# A nanobody against the transcriptional repressor NrdR

The binder covers a largely helical surface of NrdR, a bacterial transcriptional repressor. Lysines and arginines surround a hydrophobic groove there, and a tryptophan lies to one side.

Target sequence: MGGACEYEFELKNMRCPYCGNENSTVLESRSTGDSGEVRRRRECLKCKKRFTTYEKVGNIDLKVEKRSGELEEFSRDKLERGIQKACWKRGISEEEIESVVDEIEMKLLNRKSTTVKSTDIGKLVLTRLRKIDGVAYLRFASVYLDVDNLRDFKAVMEELEIKKAN

Starting nanobody: QVKLEESGGGLVQAGGSLRLSCAASGSISSINVMGWFRQAPGKEREFVADIRPRSGRTYYADSVKGRFTIYRDNYKNTVYLQMNSLKPEDTAVYYCNAYEFFDFSEYWGQGTQVTVSS

Structure prediction before any mutation:
Amino acid sequence: MGGACEYEFELKNMRCPYCGNENSTVLESRSTGDSGEVRRRRECLKCKKRFTTYEKVGNIDLKVEKRSGELEEFSRDKLERGIQKACWKRGISEEEIESVVDEIEMKLLNRKSTTVKSTDIGKLVLTRLRKIDGVAYLRFASVYLDVDNLRDFKAVMEELEIKKAN
Amino acid sequence: QVKLEESGGGLVQAGGSLRLSCAASGSISSINVMGWFRQAPGKEREFVADIRPRSGRTYYADSVKGRFTIYRDNYKNTVYLQMNSLKPEDTAVYYCNAYEFFDFSEYWGQGTQVTVSS
């Protein structure tokens, strides 16, 4: 590290859990599989004890507009839990659910706007669930599609059957 | 917005019973799912049971099925967890949870301690 910025930013963020010193050196770095986390083994420059840190991409810079108009920071965990609740007892694996969440996050990150309506996120969820499980799709869709009578319900079921044939 | 208050925790002997309560207040008409999670020391928070208030449909973690019963009281906006045949492994802080699908909104109580002694 050369130049004017070396001492200002290099070591300050990683406080040693044993003595509180803010300076450590990285001994080793590894990717932790496909999650995108980086595992780093560190040694404190003061007490020389070793500790491990994990580095990951932070939260996406996106606000969700609720139906009330209120803005809230997007939360991957809240999205994932909603999909899990829709998929309860459907035999859909955690890995499949994580894949759906990853794909939705990627689509949200590629938007031009930093604000998204909750209903737009809901449409992304429905698109993915339709491909995975019709019952999970219907459970989630009932919130957005205003399925209040048998005729509307039948139309949703027919759409699911057509999608499965493709 | 939505406030959840748990009660009913405490110390109980193995094989005993305990009933947890979760009272919901605020903008509760939009809540789609209410239920319970628990967290033992040094472990991740895990699902216990939930109920869909409108349909009354319930779901249970395999570890508590047959021993725990979740139900609601329509008049008080309260969800109960009846815990029977308690085991030391059930010792944890129990958190009430509410979820709204439309806005992807999630609410948590502060937790109530359940301790099952051998």
């Amino acid at each position: 590290m050369g130049g004017a910025c070396e001492y200002e930013f290099e070591l300050k963020n990683m406080r040693c859990p044993y003595c509180g010193n803010e300076n450590s050196t990285v001994l080793e770095s590894r990717s932790t599989g496909d999650s995108g986390e980086v595992r780093r083994r560190r040694e404190c420059l003061k007490c020389k004890k070793r500790f491990t840190t994990y580095e990951k991409v932070g939260n996406i810079d996106l606000k969700v507009e609720k139906r009330s108009g209120e803005l809230e920071e997007f939360s991957r965990d809240k999205l994932e839990r909603g999909i899990q609740k829709a998929c309860w007892k459907r035999g859909i694996s955690e890995e499949e659910i994580e894949s759906v969440v990853d794909e939705i996050e990627m689509k949200l990150l590629n938007r031009k706007s930093t604000t998204v309506k909750s209903t737009d996120i809901g449409k992304l969820v429905l698109t993915r669930l339709r491909k995975i499980d019709g019952v999970a799709y219907l459970r989630f869709a009932s919130v957005y599609l205003d399925v209040d009578n048998l005729r509307d319900f039948k139309a949703v079921m027919e759409e699911l059957e057509i999608k499965k044939a493709n | 917005q939505v406030k959840l208050e748990e009660s009913g925790g405490g110390l109980v002997q193995a094989g005993g019973s305990l009933r947890l309560s979760c009272a919901a207040s605020g903008s509760i008409s939009s809540i789609n799912v209410m239920g319970w999670f628990r967290q033992a020391p040094g472990k991740e928070r895990e699902f216990v049971a939930d109920i869909r208030p409108r349909s009354g449909r319930t779901y249970y973690a395999d570890s508590v099925k047959g021993r725990f019963t979740i139900y609601r009281d329509n008049y008080k906006n309260t969800v109960y967890l009846q815990m029977n045949s308690l085991k030391p492994e059930d010792t944890a802080v129990y958190y009430c949870n509410a979820y709204e699908f439309f806005d992807f909104s999630e609410y948590w109580g502060q937790g109530t301690q359940v301790t099952v002694s051998s």

Residues are numbered sequentially along each chain, without an antibody numbering scheme. All structures and outcomes here are computed predictions, with no measured affinities behind them. Each mutant is made from, and compared with, the best design so far.

## The CDR2 edge and the CDR3 core

R57→E reverses the charge of a CDR2 residue that has no lasting contact with the target. The mutation is predicted to improve binding and is carried forward. E57 forms a salt bridge with target R139, which also gains a hydrogen bond from binder Y59. An acid probably suits this basic neighbourhood better than another positive charge.

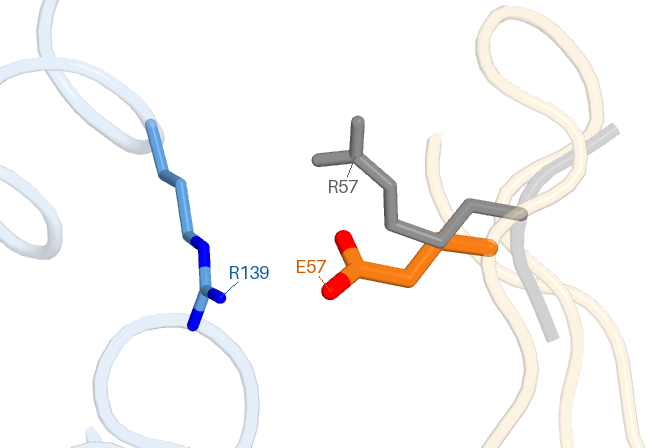
R57→E beside target R139, with the old side chain gray, the new one orange and target residues blue. The close-ups each come from a single predicted structure, whose polar contacts are dashed; the text follows the consensus of the predictions, so the two can differ.

F102→W/F104→T alters two CDR3 rings: F102 rests against target R67, T119, V143 and Y144, while F104 sits in a pocket lined by target L79, I121, G122, V125 and F140. Predicted affinity is far lower, and no reliable complex emerges. Threonine may underfill the pocket, or tryptophan may crowd its surroundings.

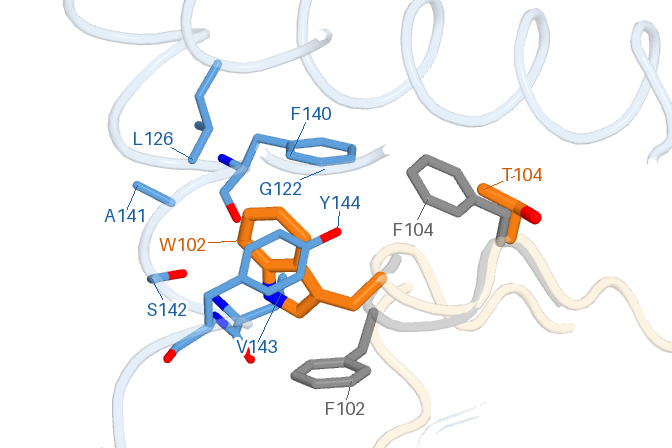
F102→W/F104→T laid onto the earlier design's pose, near target G122, F140, V143 and Y144.

R54→K/F102→K replaces a CDR2 arginine without stable contacts and the same ring beside target R67. This mutant is predicted to be severely damaging, leaving its placement uncertain. A lysine near R67 could be repelled, although the two mutations are not tested apart.

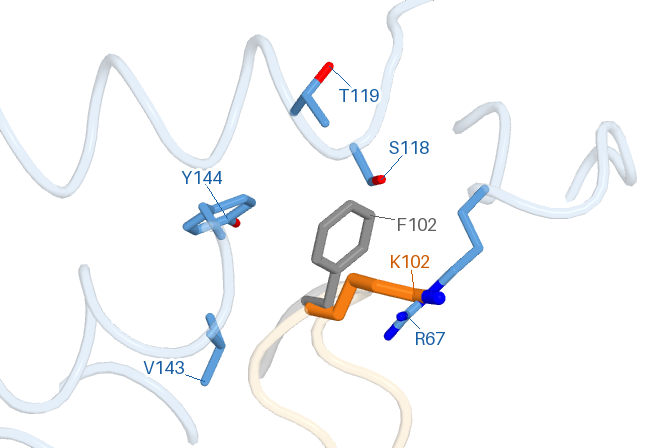
F102→K laid onto the earlier design's pose, near target R67, T119 and Y144.

## CDR1 and the helix face

N32→I changes a CDR1 residue that only grazes target V143. The mutant scores below the best design so far. I32 does settle against V143, but binder F102 loses its backbone hydrogen bond to target Y144, and other CDR3 contacts loosen. The branched side chain may nudge that loop out of position.

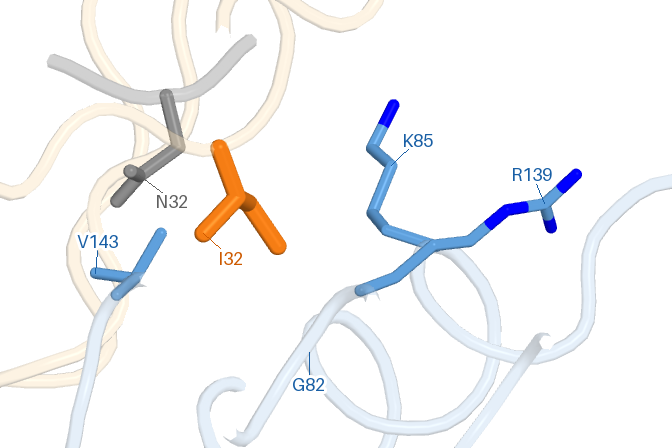
N32→I beside target V143 and R139.

Y99→F/F101→Y moves a hydroxyl between CDR3 rings. Y99 lies along target K78, R81, G82 and K85, hydrogen-bonding to the helix backbone, and F101 touches target G82, K85, F140 and V143. The pair is predicted to impair binding. F99 gives up those hydrogen bonds, while Y101 trades K85 for A86 with no polar partner. Either change could be costly.

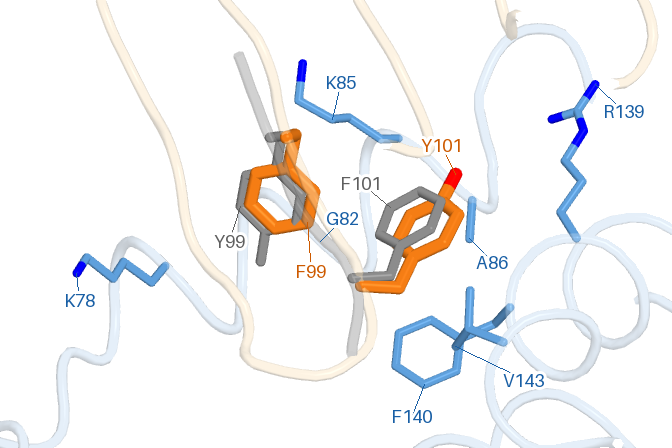
Y99→F/F101→Y among target K78, G82, K85, F140 and V143.

Y59→E/Y99→W replaces that same Y99 and a CDR2 tyrosine touching target W88, K89 and R139. Predicted affinity falls. E59 hydrogen-bonds to W88 but leaves K89 and R139, and W99 covers the helix without bonding to its backbone. The new contacts apparently do not repay the losses.

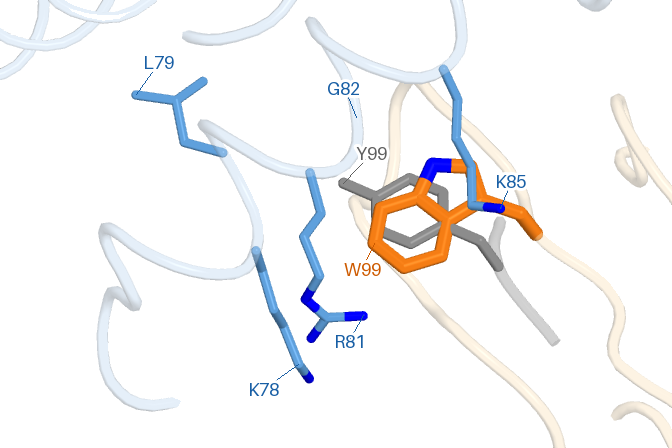
Y99→W along target K78, R81, G82 and K85.

## The R67 loop and the hydrophobic pocket

S30→D/F102→Q changes a CDR1 serine that just reaches target R67 and the ring lying between R67 and Y144. The combination is predicted to be advantageous, and both mutations are kept. D30 makes a salt bridge with R67, while Q102 hydrogen-bonds to R67 and to the backbone of target V143. Polar partners seem to suit this arginine, though neither mutation can be credited alone.

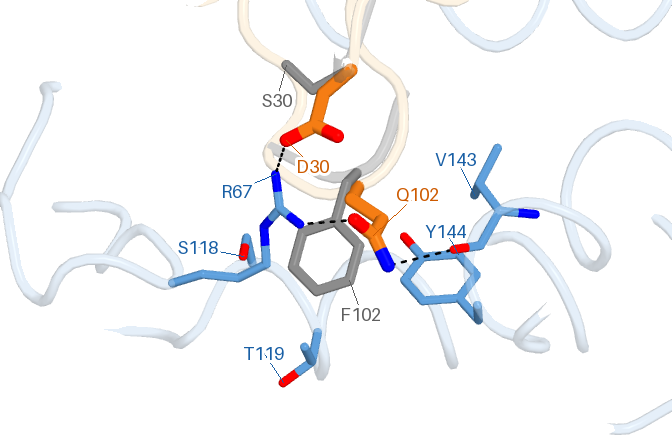
S30→D/F102→Q around target R67, V143 and Y144.

Y99→F/F104→W removes the hydroxyl bonded to the backbone of target K78 and enlarges the ring in the pocket by target L79, I121 and V125. The mutant scores above its parent and becomes the best design so far. W104 additionally reaches target I83, and its backbone hydrogen-bonds to target K66 and K78, while F99 stays against the helix. A fuller pocket is a plausible explanation.

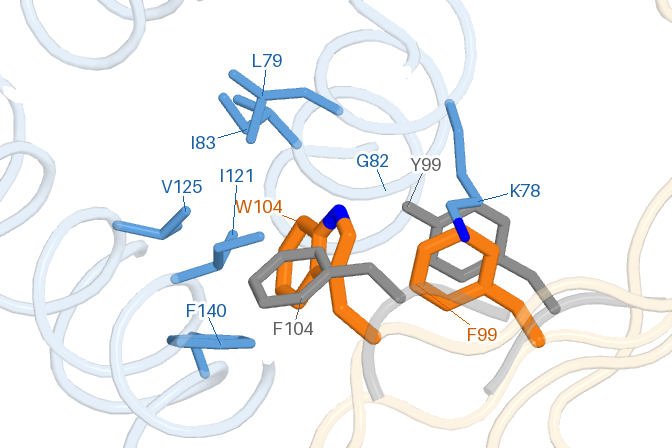
Y99→F/F104→W with target K78, L79, I83, V125 and F140.

R52→Y/W104→F restores the smaller pocket ring and replaces a CDR2 arginine that bonds to the backbone of target K85 but sits near the like-charged R139. The model predicts impaired binding. Y52 keeps that bond and adds one to R139, whereas F104 loses target I83 and V125. This again suggests that pocket filling matters, though binder E57 also loses a salt bridge to target K89.

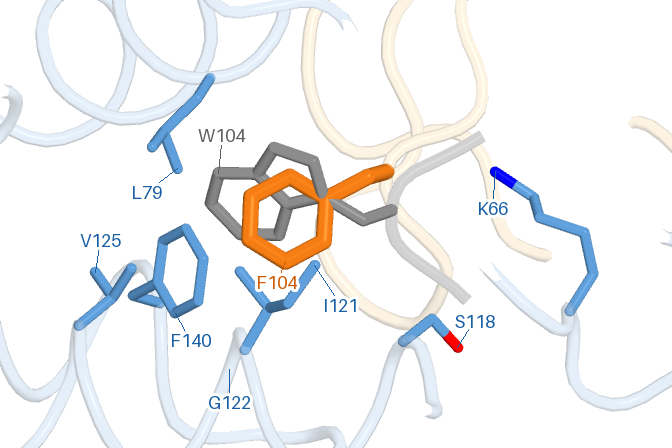
W104→F among target L79, I121, V125 and F140.

## Around K85, W88 and K66

N97→S/F101→Y shortens a CDR3 residue hydrogen-bonded to target K85 and adds a hydroxyl to the ring beside target G82, A86 and F140. Predicted affinity is lower. S97 loses touch with the target, and Y101 bonds to the backbone of G82 and A86 but no longer rests against K85. Weaker engagement of that lysine may contribute.

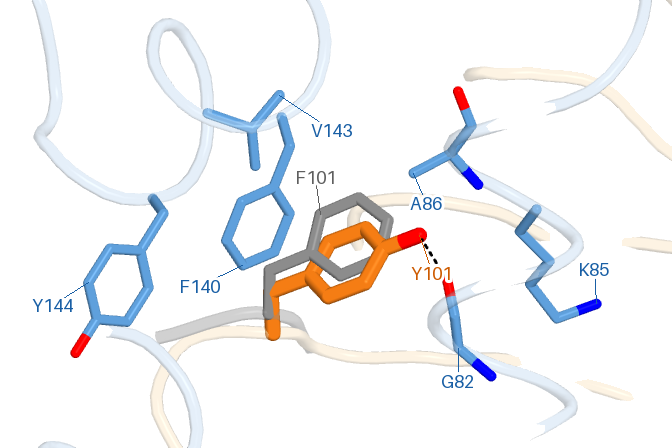
F101→Y near target G82, K85, A86 and F140.

T58→K/Y59→V changes adjacent CDR2 residues: T58 bonds through its backbone to target K89, and Y59 leans on target W88 and K89. The pair is predicted to be tolerated, with essentially no change, and is not adopted. K58 preserves the backbone bond and V59 still touches W88, so the original side chains appear dispensable.

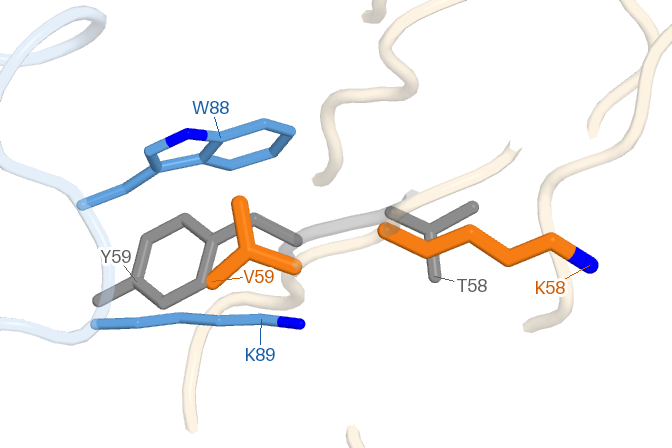
T58→K/Y59→V beside target W88 and K89.

S105→D puts an acid in place of a CDR3 serine hydrogen-bonded to target K66. The mutation is predicted to be damaging. D105 forms a salt bridge with K66 but also approaches target E72, and binder W104 loses its backbone bond to K66. Repulsion and a disturbed neighbour probably outweigh the new charge pair.

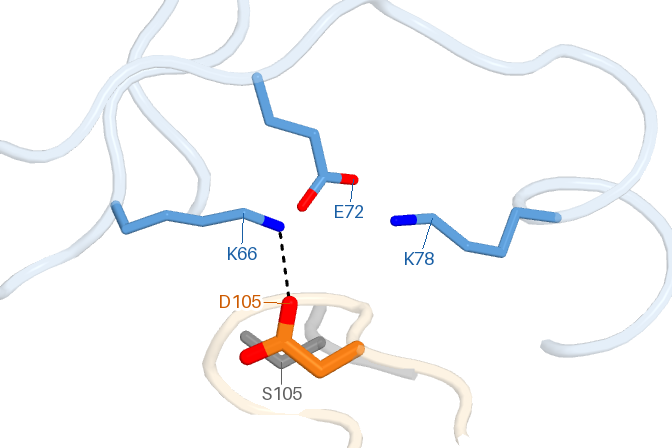
S105→D near target K66, E72 and K78.

## The CDR3 acids and their neighbours

E100→W/D103→N removes two acids that form salt bridges with target R67. D103 also hydrogen-bonds to target S118 and engages K66. The mutant scores far below the best design so far, with no dependable binding geometry. Loss of charge pairing is a likely cause, although the bulk of tryptophan could add to it.

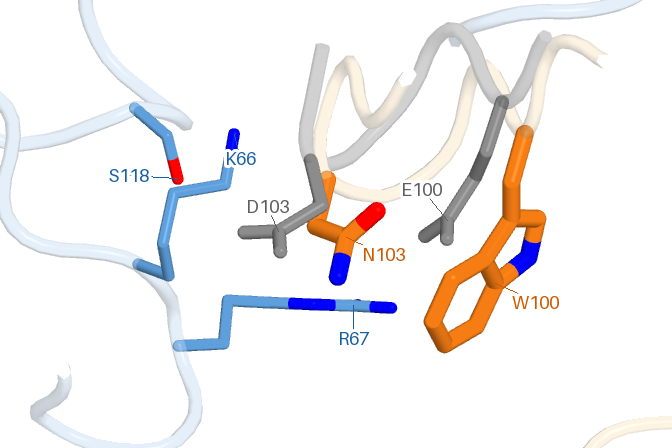
E100→W/D103→N laid onto the earlier design's pose, near target K66, R67 and S118.

F99→Y/F101→Y adds hydroxyls to both rings lying against target G82 and K85. This is predicted to impair binding. Both tyrosines bond to the helix backbone, but Y101 loses contact with K85 and A86, and binder W104 loses its backbone bonds. Every mutant containing Y101 has fared worse, which suggests a poor fit, though it is never tested alone.

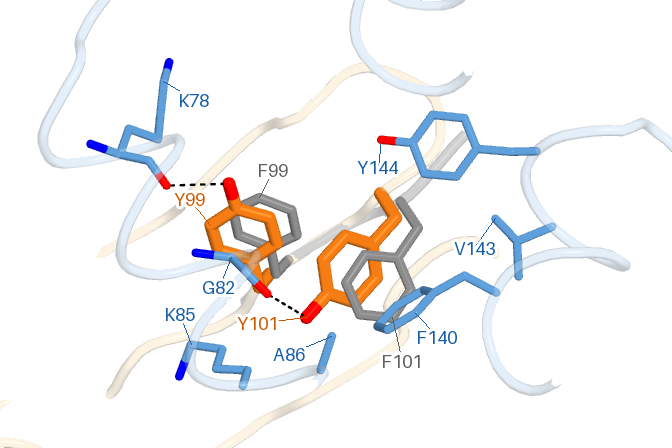
F99→Y/F101→Y near target K78, G82, K85 and F140.

Y59→K/Q102→F replaces the tyrosine on target W88 and K89 and the glutamine now hydrogen-bonded to target R67 and the Y144 backbone. Predicted affinity drops. F102 makes only nonpolar contacts, and K59 keeps W88 but not K89. The missing hydrogen bonds may be responsible, as may the added positive charge.

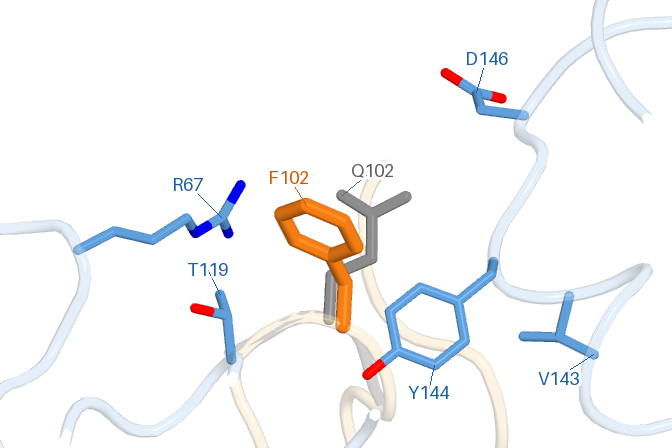
Q102→F near target R67, T119 and Y144.

## Side chains facing K85 and R67

D50→G/R52→K changes two CDR2 residues that hold target K85, D50 by a salt bridge and R52 by a hydrogen bond to its backbone. D50 also touches target W88. The pair is predicted to be highly damaging. Both replacements make only glancing contact, so CDR2 probably loses much of its grip on the helix.

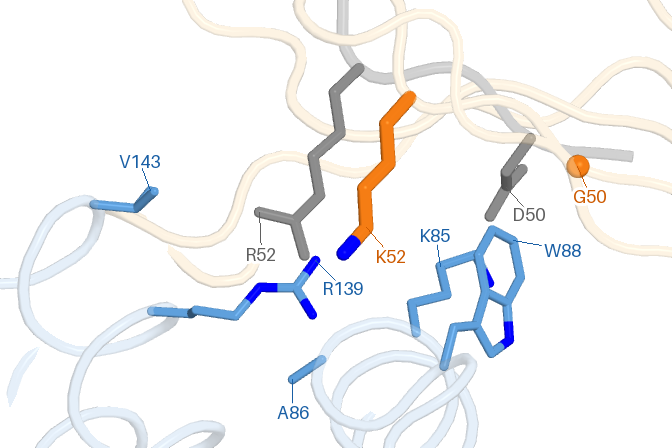
D50→G/R52→K near target K85, W88 and R139.

F101→N puts a small amide in place of the ring nestled among target G82, K85, A86, F140 and V143. Predicted affinity is much lower, and the complex cannot be modelled with confidence. Because this mutation stands alone, it shows the importance of position 101, presumably for covering a hydrophobic patch.

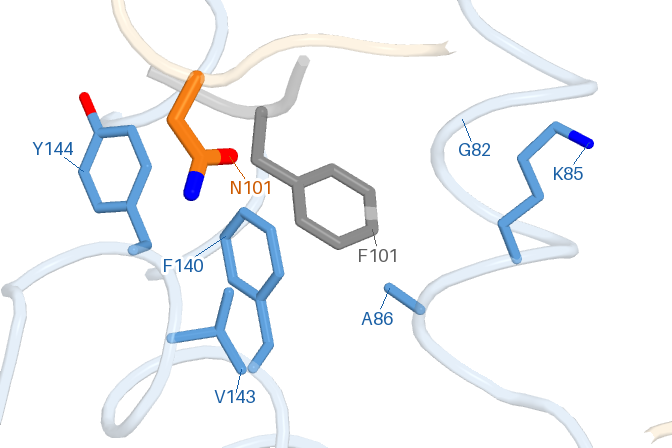
F101→N laid onto the earlier design's pose, near target G82, A86, F140 and V143.

T58→V/D103→T alters the residue whose backbone bonds to target K89 and the acid engaging target K66, R67 and S118. The mutant is predicted to impair binding severely and yields no convincing complex. Position 58 accepted lysine earlier, so losing D103 is the likelier cause, though this is not isolated.

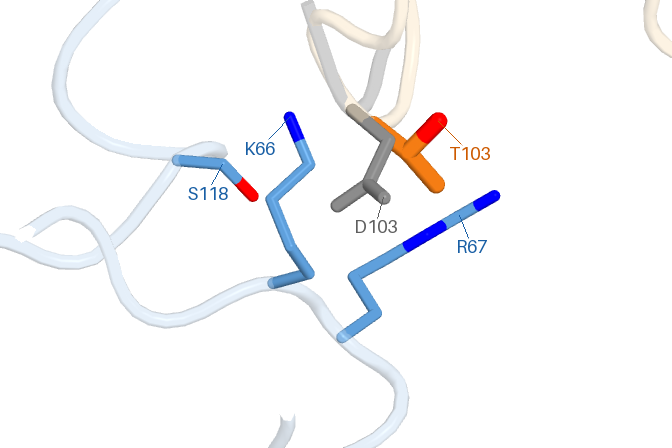
D103→T laid onto the earlier design's pose, near target K66, R67 and S118.

## What this surface wants

The best design overall carries S30→D/R57→E/Y99→F/F102→Q/F104→W. It scores far above the starting nanobody, and its interface is predicted with confidence.

Final nanobody: QVKLEESGGGLVQAGGSLRLSCAASGSISDINVMGWFRQAPGKEREFVADIRPRSGETYYADSVKGRFTIYRDNYKNTVYLQMNSLKPEDTAVYYCNAFEFQDWSEYWGQGTQVTVSS

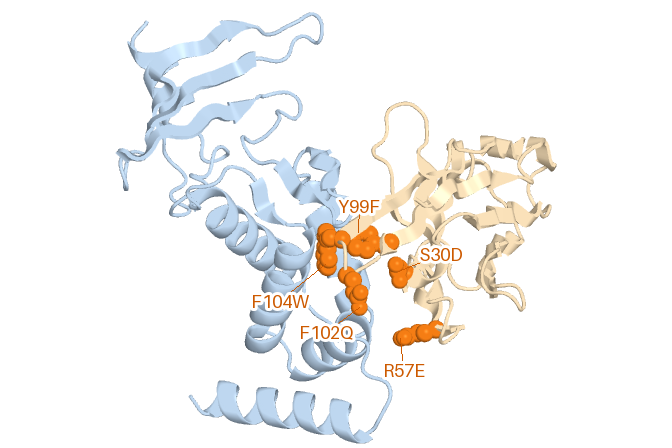
The final complex, with the target pale blue, the binder pale orange and side chains that differ from the start as orange spheres.

The predictions favor an aromatic core in CDR3: tryptophan at 104 for the pocket by target L79, I83 and V125, phenylalanine at 101 against target F140 and V143, and a ring at 99 along the helix.

Around this core, they favor acids facing the target's basic residues. Binder D30, E100 and D103 pair with R67, D50 with K85, and E57 with K89 and R139. Binder Q102 and R52 add hydrogen bonds, while positions 58 and 59 allow some variation.

The predictions argue against small polar residues in the core, tyrosine at 101, and removing the acid at 103 or the D50 and R52 pair. They also disfavor isoleucine at 32 and aspartate at 105, where a new contact comes at the expense of existing ones.